Designing a small binder for an eIF-2B gamma-like protein

The site on this target, an anthozoan protein resembling the gamma subunit of translation initiation factor eIF-2B, poses a problem of mixed chemistry. Its strands and loops set greasy side chains, which favor burial, beside polar groups, which need partners if they lose their water. Every structure and outcome here is computed, with none measured by experiment.

The target sequence: MMIPKLLPTLSTKKELVHPLANVKKSQVGSDSMVGEGCNISEKVSIKKSIIGKHVTIGDKVKITNSVIMDHVSIKDGCNITGSVICNNALINENSTVKDCQVGESHTIPEGSDVKGEAFTKGHMNI

The starting binder, a 63-residue helical protein: SYRDNLIKQLNALIEYPIVSVIKSHLKNAKKLAEKNGYTEVLKDPEIKEKFKILEKFIKEAEQ

The two are predicted to dock like this:
């Protein structure tokens, strides 16, 4: 038997947008999931992405092909593509994040333009 | 650590399995590790196991 826990999760059988998520369905495209307790502002586009629990997304944010974990805050005007944003991370206003791993609790400064990088607290290459 | 964050990514993909997202993220995770010098993390037994689980899910979902 492959993955018993996946079978009871209901993730592929029913609504991919949690009923308690504060989001308009028109903002969530195909192949996307939005978890419980999220607050998603105006002019946000989400495609091919997994949005975890209690995520806050500001105005005019585009998220594509990304995994956004729990308690993440993404401020206004961000463009996030092909990336993994880990728990409690903060993406400040007008940032572009492409093909990155933004580590748990890491903060991306306002106006950042980053590609193909891994940002981790406690990263040992220091 | 990079390893810990990759484990969390893989766990999220397993918990919320969407084939198109899994395919792209497994490919991107390998590329990111190679670019940033974390290729040894890809040899981790726990990481390998989670890749195998997700690859099996993709194979079965597309049959």
């Amino acid at each position: 038997m492959m993955i018993p826990k996946l079978l009871p999760t209901l993730s592929t059988k029913k609504e991919l947008v949690h009923p308690l998520a504060n989001v308009k369905k028109s903002q969530v495209g195909s192949d996307s999931m939005v978890g419980e307790g999220c607050n998603i502002s105006e002019k946000v586009s989400i495609k091919k992405s997994i949005i975890g629990k209690h995520v806050t997304i500001g105005d005019k944010v585009k998220i594509t092909n990304s995994v956004i974990m729990d308690h993440v805050s993404i401020k206004d005007g961000c463009n996030i593509t092909g990336s993994v944003i880990c728990n409690n991370a903060l993406i400040n206003e007008n940032s572009t994040v492409k093909d990155c791993q933004v580590g748990e609790s890491h903060t991306i400064p306002e106006g950042s333009d980053v590609k193909g990088e891994a940002f981790t607290k406690g990263h040992m290459n220091i | 650590s990079y390893r810990d964050n990759l484990i969390k990514q893989l766990n999220a993909l397993i918990e919320y399995p969407i084939v198109s997202v899994i395919k792209s993220h497994l490919k991107n995770a390998k590329k990111l590790a190679e670019k940033n010098g974390y290729t040894e993390v890809l040899k981790d037994p726990e990481i390998k196991e989670k890749f195998k689980i997700l690859e099996k899910f993709i194979k079965e979902a597309e049959q």

Each round mutates the baseline, the best design so far. Mutated residues belong to the binder, and the partners they contact belong to the target.

Problem: Would Leu32Phe with Asn36His likely compromise the binder's hold?

Solution: Yes, severely, by prediction. Phe32, in helix 2, trades Gly116 for Ala118, while His36 keeps the hydrogen bond to Gly116's backbone. Binder Tyr2 loses Ala118 and binder Asn5 loses Gln101, suggesting that the ring crowds helix 1.

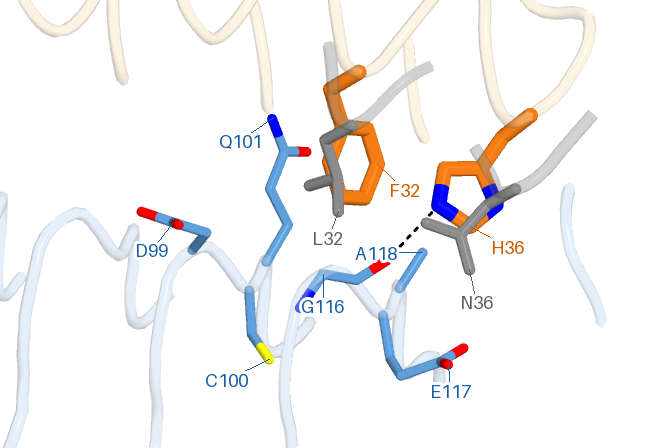
Leu32Phe and Asn36His near target Gln101 and Gly116, with old side chains gray, new ones orange and target residues blue. In every panel, a dashed line is a polar contact in that particular model; only those that persist from model to model count as bonds in the text.

Problem: Do Ile14Phe and Leu32Tyr weaken or strengthen predicted binding?

Solution: They weaken it greatly. Ile14, in helix 1, has no stable partner, whereas Leu32 lies against Gln101, Gly116 and Glu117. The variant cannot be placed reliably, so blaming another ring at 32 is tentative.

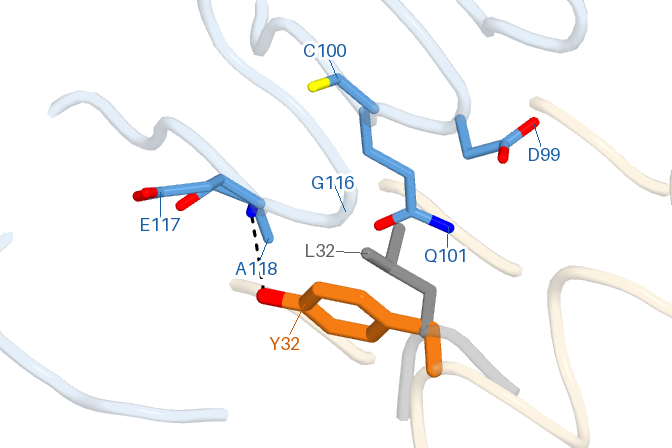
Leu32Tyr near target Gln101, Gly116 and Glu117.

Problem: How would you characterise the outcome of Lys8Pro with Ile14Ala?

Solution: Predicted binding is badly impaired. Pro8 still meets Met69 but loses lysine's salt bridge to Glu104, and proline may also distort helix 1. Position 14 remains off the interface.

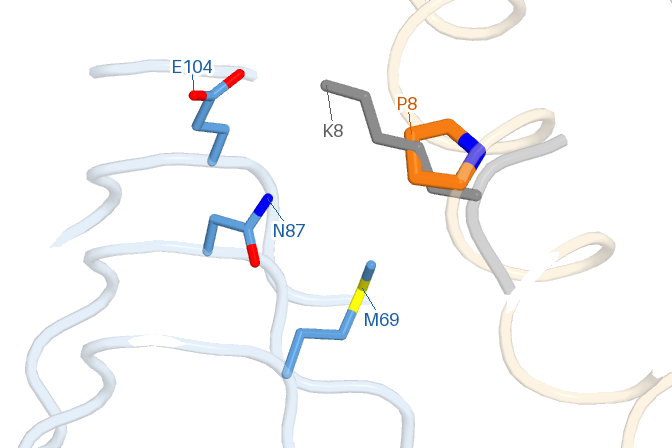
Lys8Pro near target Met69 and Glu104.

Problem: Would the Val21Gln, Lys35Tyr variant bind less well than the baseline?

Solution: Yes, far less well in the model. In helix 2, Gln21 keeps Ile50 but loses Lys48, and Tyr35 retains Gly116. The binder shifts, breaking its Ser20 hydrogen bond to Asp31. A polar amide may suit greasy Ile50 poorly.

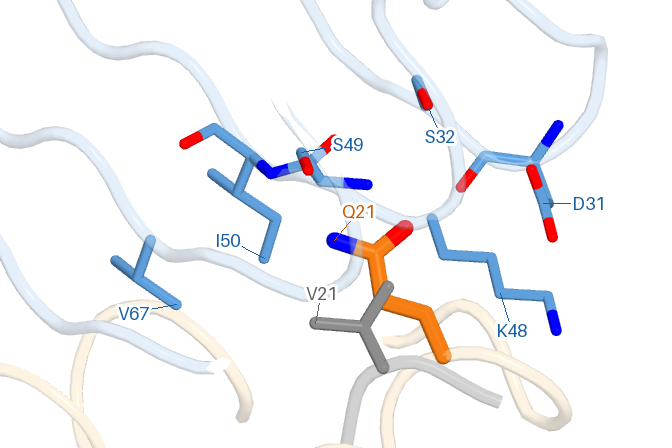
Val21Gln near target Lys48 and Ile50.

Problem: Would Asn5Ala with His25Asn likely loosen the hold?

Solution: Yes, a looser hold is predicted. Ala5 loses Cys86 and the hydrogen bond to Gln101. His25 bonds to Asn65's backbone and rests along Ser66 and Val67, whereas Asn25 only grazes the surface. Binder Ser24 also loses its bond to Asn65. Both replacements seem too short.

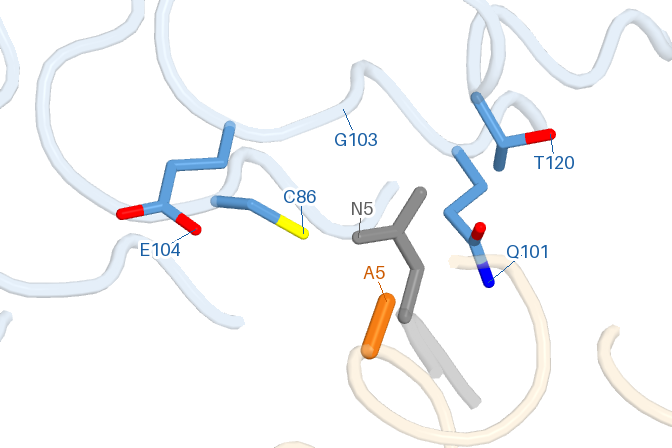
Asn5Ala near target Cys86 and Gln101.

Problem: Do Ser24Asp and Lys56Tyr weaken or strengthen predicted binding?

Solution: Neither; it stays about steady. Asp24 exchanges a hydrogen bond to Asn65 for a salt bridge with Lys48, perhaps an even trade. Tyr56, in helix 4, reaches Ile3 without evident benefit. The starting design remains the baseline.

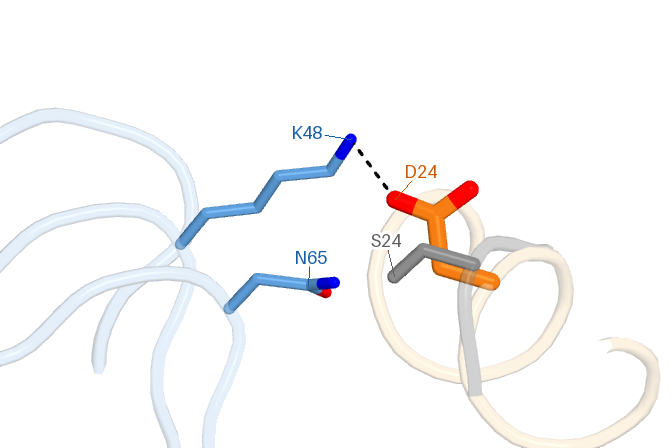
Ser24Asp near target Lys48 and Asn65.

Problem: What is the outcome of Tyr2Phe with Gln9Asn?

Solution: Predicted binding improves, and both mutations enter the baseline. These helix 1 positions keep their partners: Gln101 and Ala118 for Phe2, Val84 for Asn9. Binder Asn28 gains Asp99, while Val21 loses Ile50 and Lys35 loses Gly116. These contacts do not clearly explain the gain.

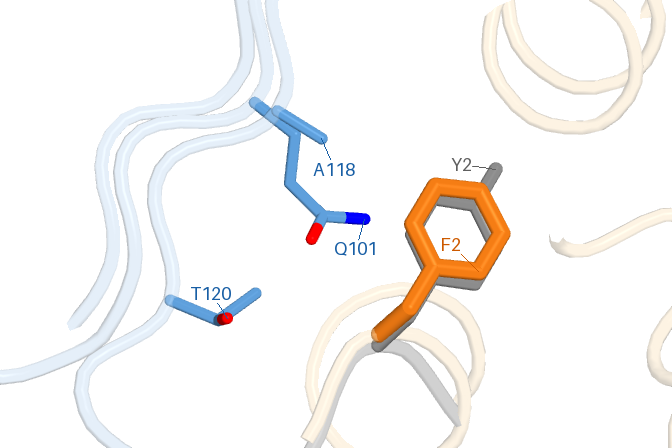
Tyr2Phe near target Gln101 and Ala118.

Problem: Would the Asp4Arg, Leu32Ile variant bind less well than the baseline?

Solution: No, it is expected to bind about as well. Arg4 adds a salt bridge to Glu104, possibly worth little when exposed to water. Ile32 leaves leucine's partners for Asp99, Cys100 and Ala118. Neither mutation is kept.

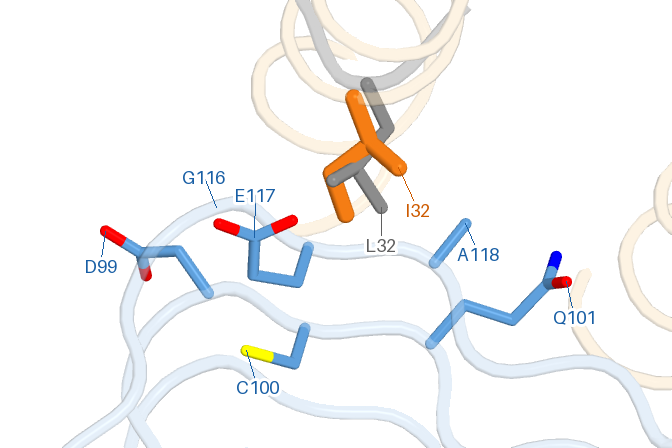
Leu32Ile near target Asp99, Cys100 and Ala118.

Problem: Would Ala12Val with Val21Ile likely compromise the hold?

Solution: Unlikely; the hold is predicted to tighten, and both are kept. Val12, in helix 1, settles against Ile50 and Val67, which alanine only brushes. Ile21 adds Ser49 and Ile50 to its Lys48 contact, and binder Lys35 gains a bond to Lys115's backbone. The extra carbons plausibly fill space over a hydrophobic patch.

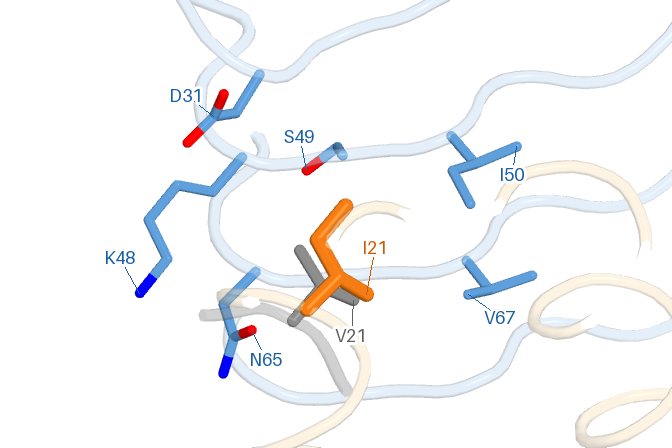
Val21Ile near target Lys48, Ser49 and Ile50.

Problem: Do Phe2Ser and Asn28His weaken or strengthen predicted binding?

Solution: They weaken it. Ser2 loses Ala118 and only skims Gln101 and Thr120. In helix 2, His28 moves a backbone hydrogen bond from Gly82 to Asp99. Losing the ring's broad surface at 2 is a likely cost.

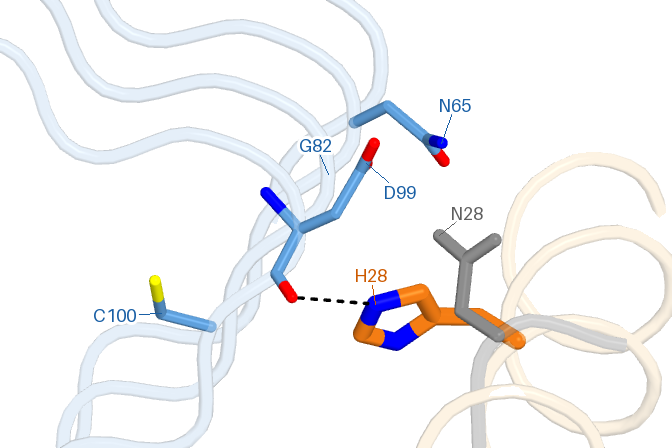
Asn28His near target Gly82 and Asp99.

Problem: How would you characterise the outcome of Phe2Glu with Lys35Ala?

Solution: Predicted binding is impaired. Glu2 abandons Gln101 and Ala118 for Thr120, and binder Asn5 loses its bond to Gln101. Ala35 gives up the bond to Lys115's backbone and scarcely reaches Gly116. Either mutation could be responsible.

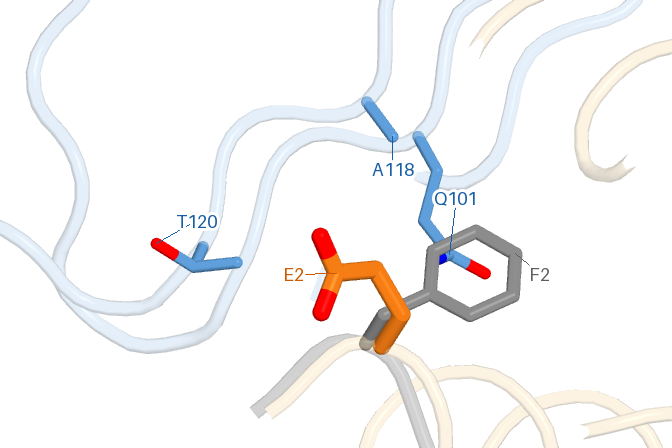
Phe2Glu near target Gln101, Ala118 and Thr120.

Problem: Would the Lys8Phe, Asn9Ile variant bind less well than the baseline?

Solution: Yes, much less well by prediction. Phe8 keeps Met69 but cannot form the Glu104 salt bridge. Ile9 spreads beyond Val84 to Met69 and Gln101, while binder Phe2 and Asn5 lose Gln101. Added hydrophobic contact apparently cannot repay the lost polar pairings.

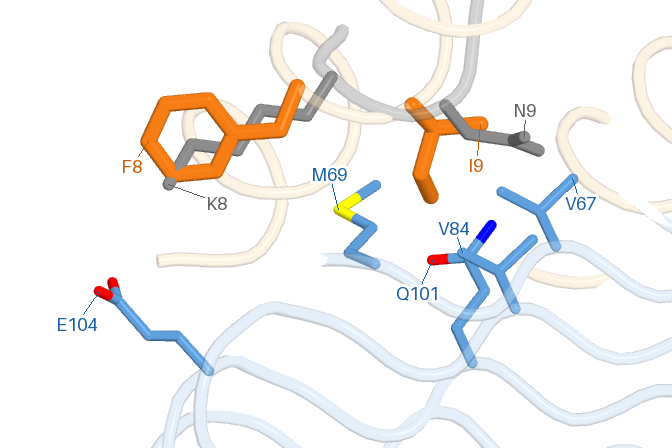
Asn9Ile and Lys8Phe near target Met69, Val84, Gln101 and Glu104.

Problem: Would Phe2Glu with Asn36His likely compromise the hold?

Solution: Yes, a weaker hold is expected. Glu2 again loses the ring's contacts, and binder Asn5 its bond to Gln101. Asn36 bonds to the backbones of Gly116 and Ala118, but His36 retains only the first bond. The compact amide may fit this edge better.

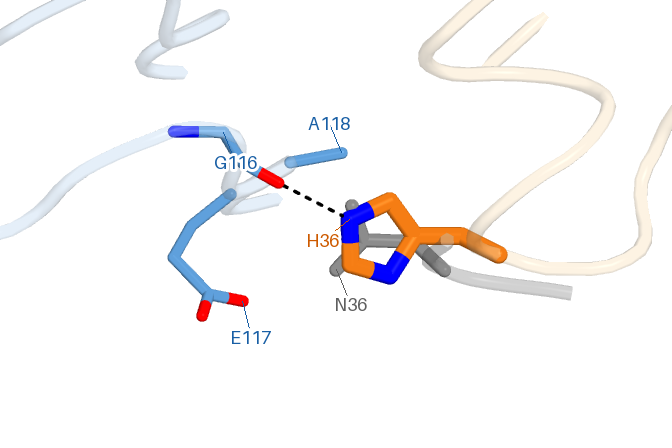
Asn36His near target Gly116, Glu117 and Ala118.

Problem: Do Leu32Phe and Lys35Leu weaken or strengthen predicted binding?

Solution: They weaken it sharply. Phe32 trades Gln101 for Ala118, which binder Phe2 loses, again suggesting crowding. Leu35 leaves Lys115 and Gly116, and binder Asn28 and Asn36 each lose a hydrogen bond to the target backbone.

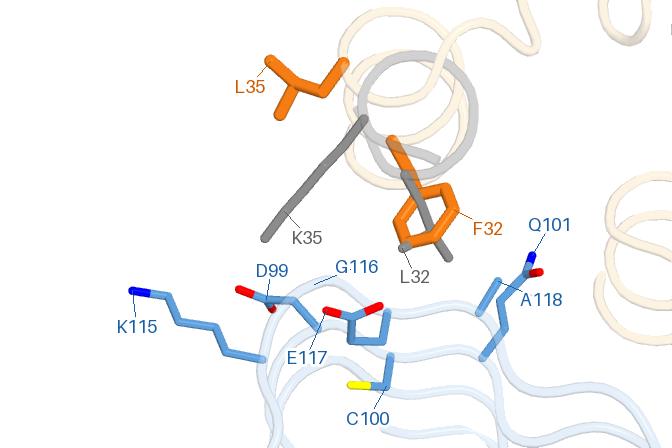
Leu32Phe and Lys35Leu near target Lys115, Gly116 and Ala118.

Problem: What is the outcome of Asn5Glu with Leu6Tyr?

Solution: Predicted binding is heavily impaired. Glu5 leaves Gln101 and bonds to Glu104's backbone, which may bring like charges too close. Tyr6, like leucine, only grazes Gln101 and adds no apparent compensation.

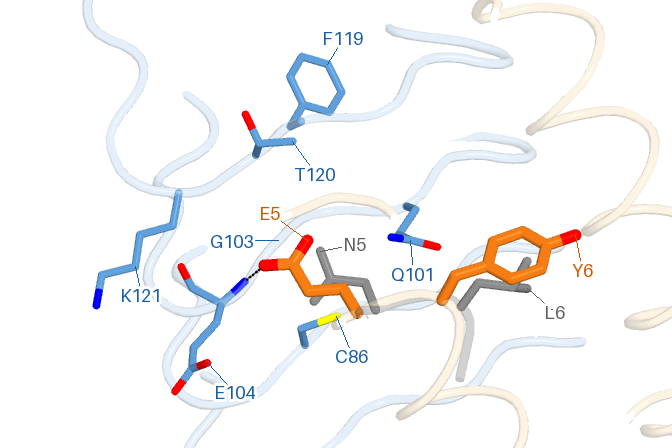
Asn5Glu and Leu6Tyr near target Gln101 and Glu104.

Problem: Would the Val19Ile, Leu32Ile variant bind less well than the baseline?

Solution: No, it is predicted to bind better, and both are kept. Ile32 moves from Gln101, Gly116 and Glu117 to Asp99 and Cys100, and binder Asn28 gains a hydrogen bond to Asp99. Position 19, in helix 2, has no lasting target contact. Leu32Ile alongside Asp4Arg made little difference earlier, so the gain may depend on Ile19 or the changed baseline.

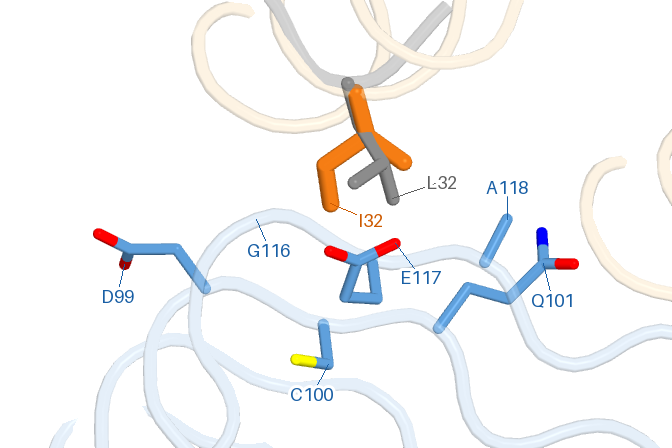
Leu32Ile near target Asp99 and Cys100.

Problem: Would Asn9Lys with Ile21Leu likely compromise the hold?

Solution: Yes, the modelled hold loosens, and the baseline stands. Lys9 keeps Val84 but places a charge beside that nonpolar side chain. Leu21 loses Lys48 and extends to Asn65, Ser66 and Val67. The charge or the altered branching could be the cost.

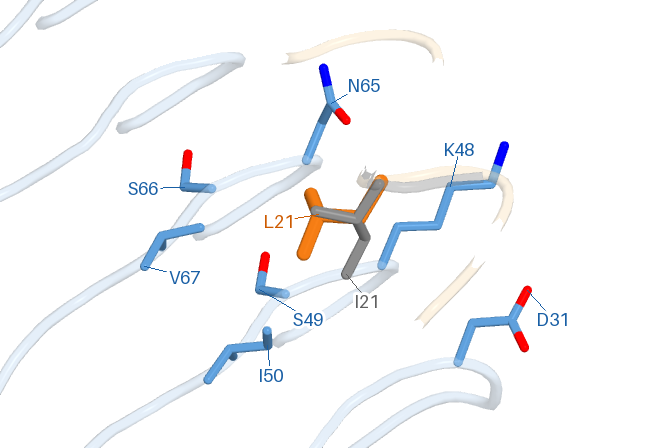
Ile21Leu near target Lys48, Ile50, Asn65 and Val67.

The best design carries Tyr2Phe, Gln9Asn, Ala12Val, Val19Ile, Val21Ile and Leu32Ile. It is predicted to bind far better than the start, with a confidently modelled interface.

Its sequence: SFRDNLIKNLNVLIEYPIISIIKSHLKNAKKIAEKNGYTEVLKDPEIKEKFKILEKFIKEAEQ

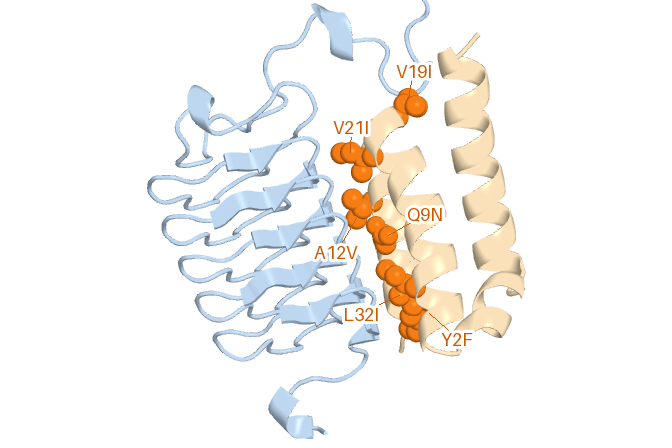
The final complex, with the target pale blue, the binder pale orange and side chains that differ from the start as orange spheres.

What does this target want? Because mutations came in pairs, individual preferences are inferences. The predictions favor branched hydrophobic side chains, binder Val12 and Ile21, over the target's Ile50 patch, and Ile32 beside target Asp99 and Cys100. They favor a phenyl ring at binder position 2 against Gln101 and Ala118, and a small neutral amide at 9 beside Val84.

Around these, they favor keeping the binder's polar pairings: Asn5 with Gln101, Lys8 with Glu104, His25 with Asn65's backbone, Asn28 with Gly82 and Asp99, and Lys35 and Asn36 with the backbone from Lys115 to Ala118. They argue against aromatic rings at 32, serine or glutamate at 2, glutamine at 21, proline within helix 1, and trading those polar pairings for extra hydrophobic bulk.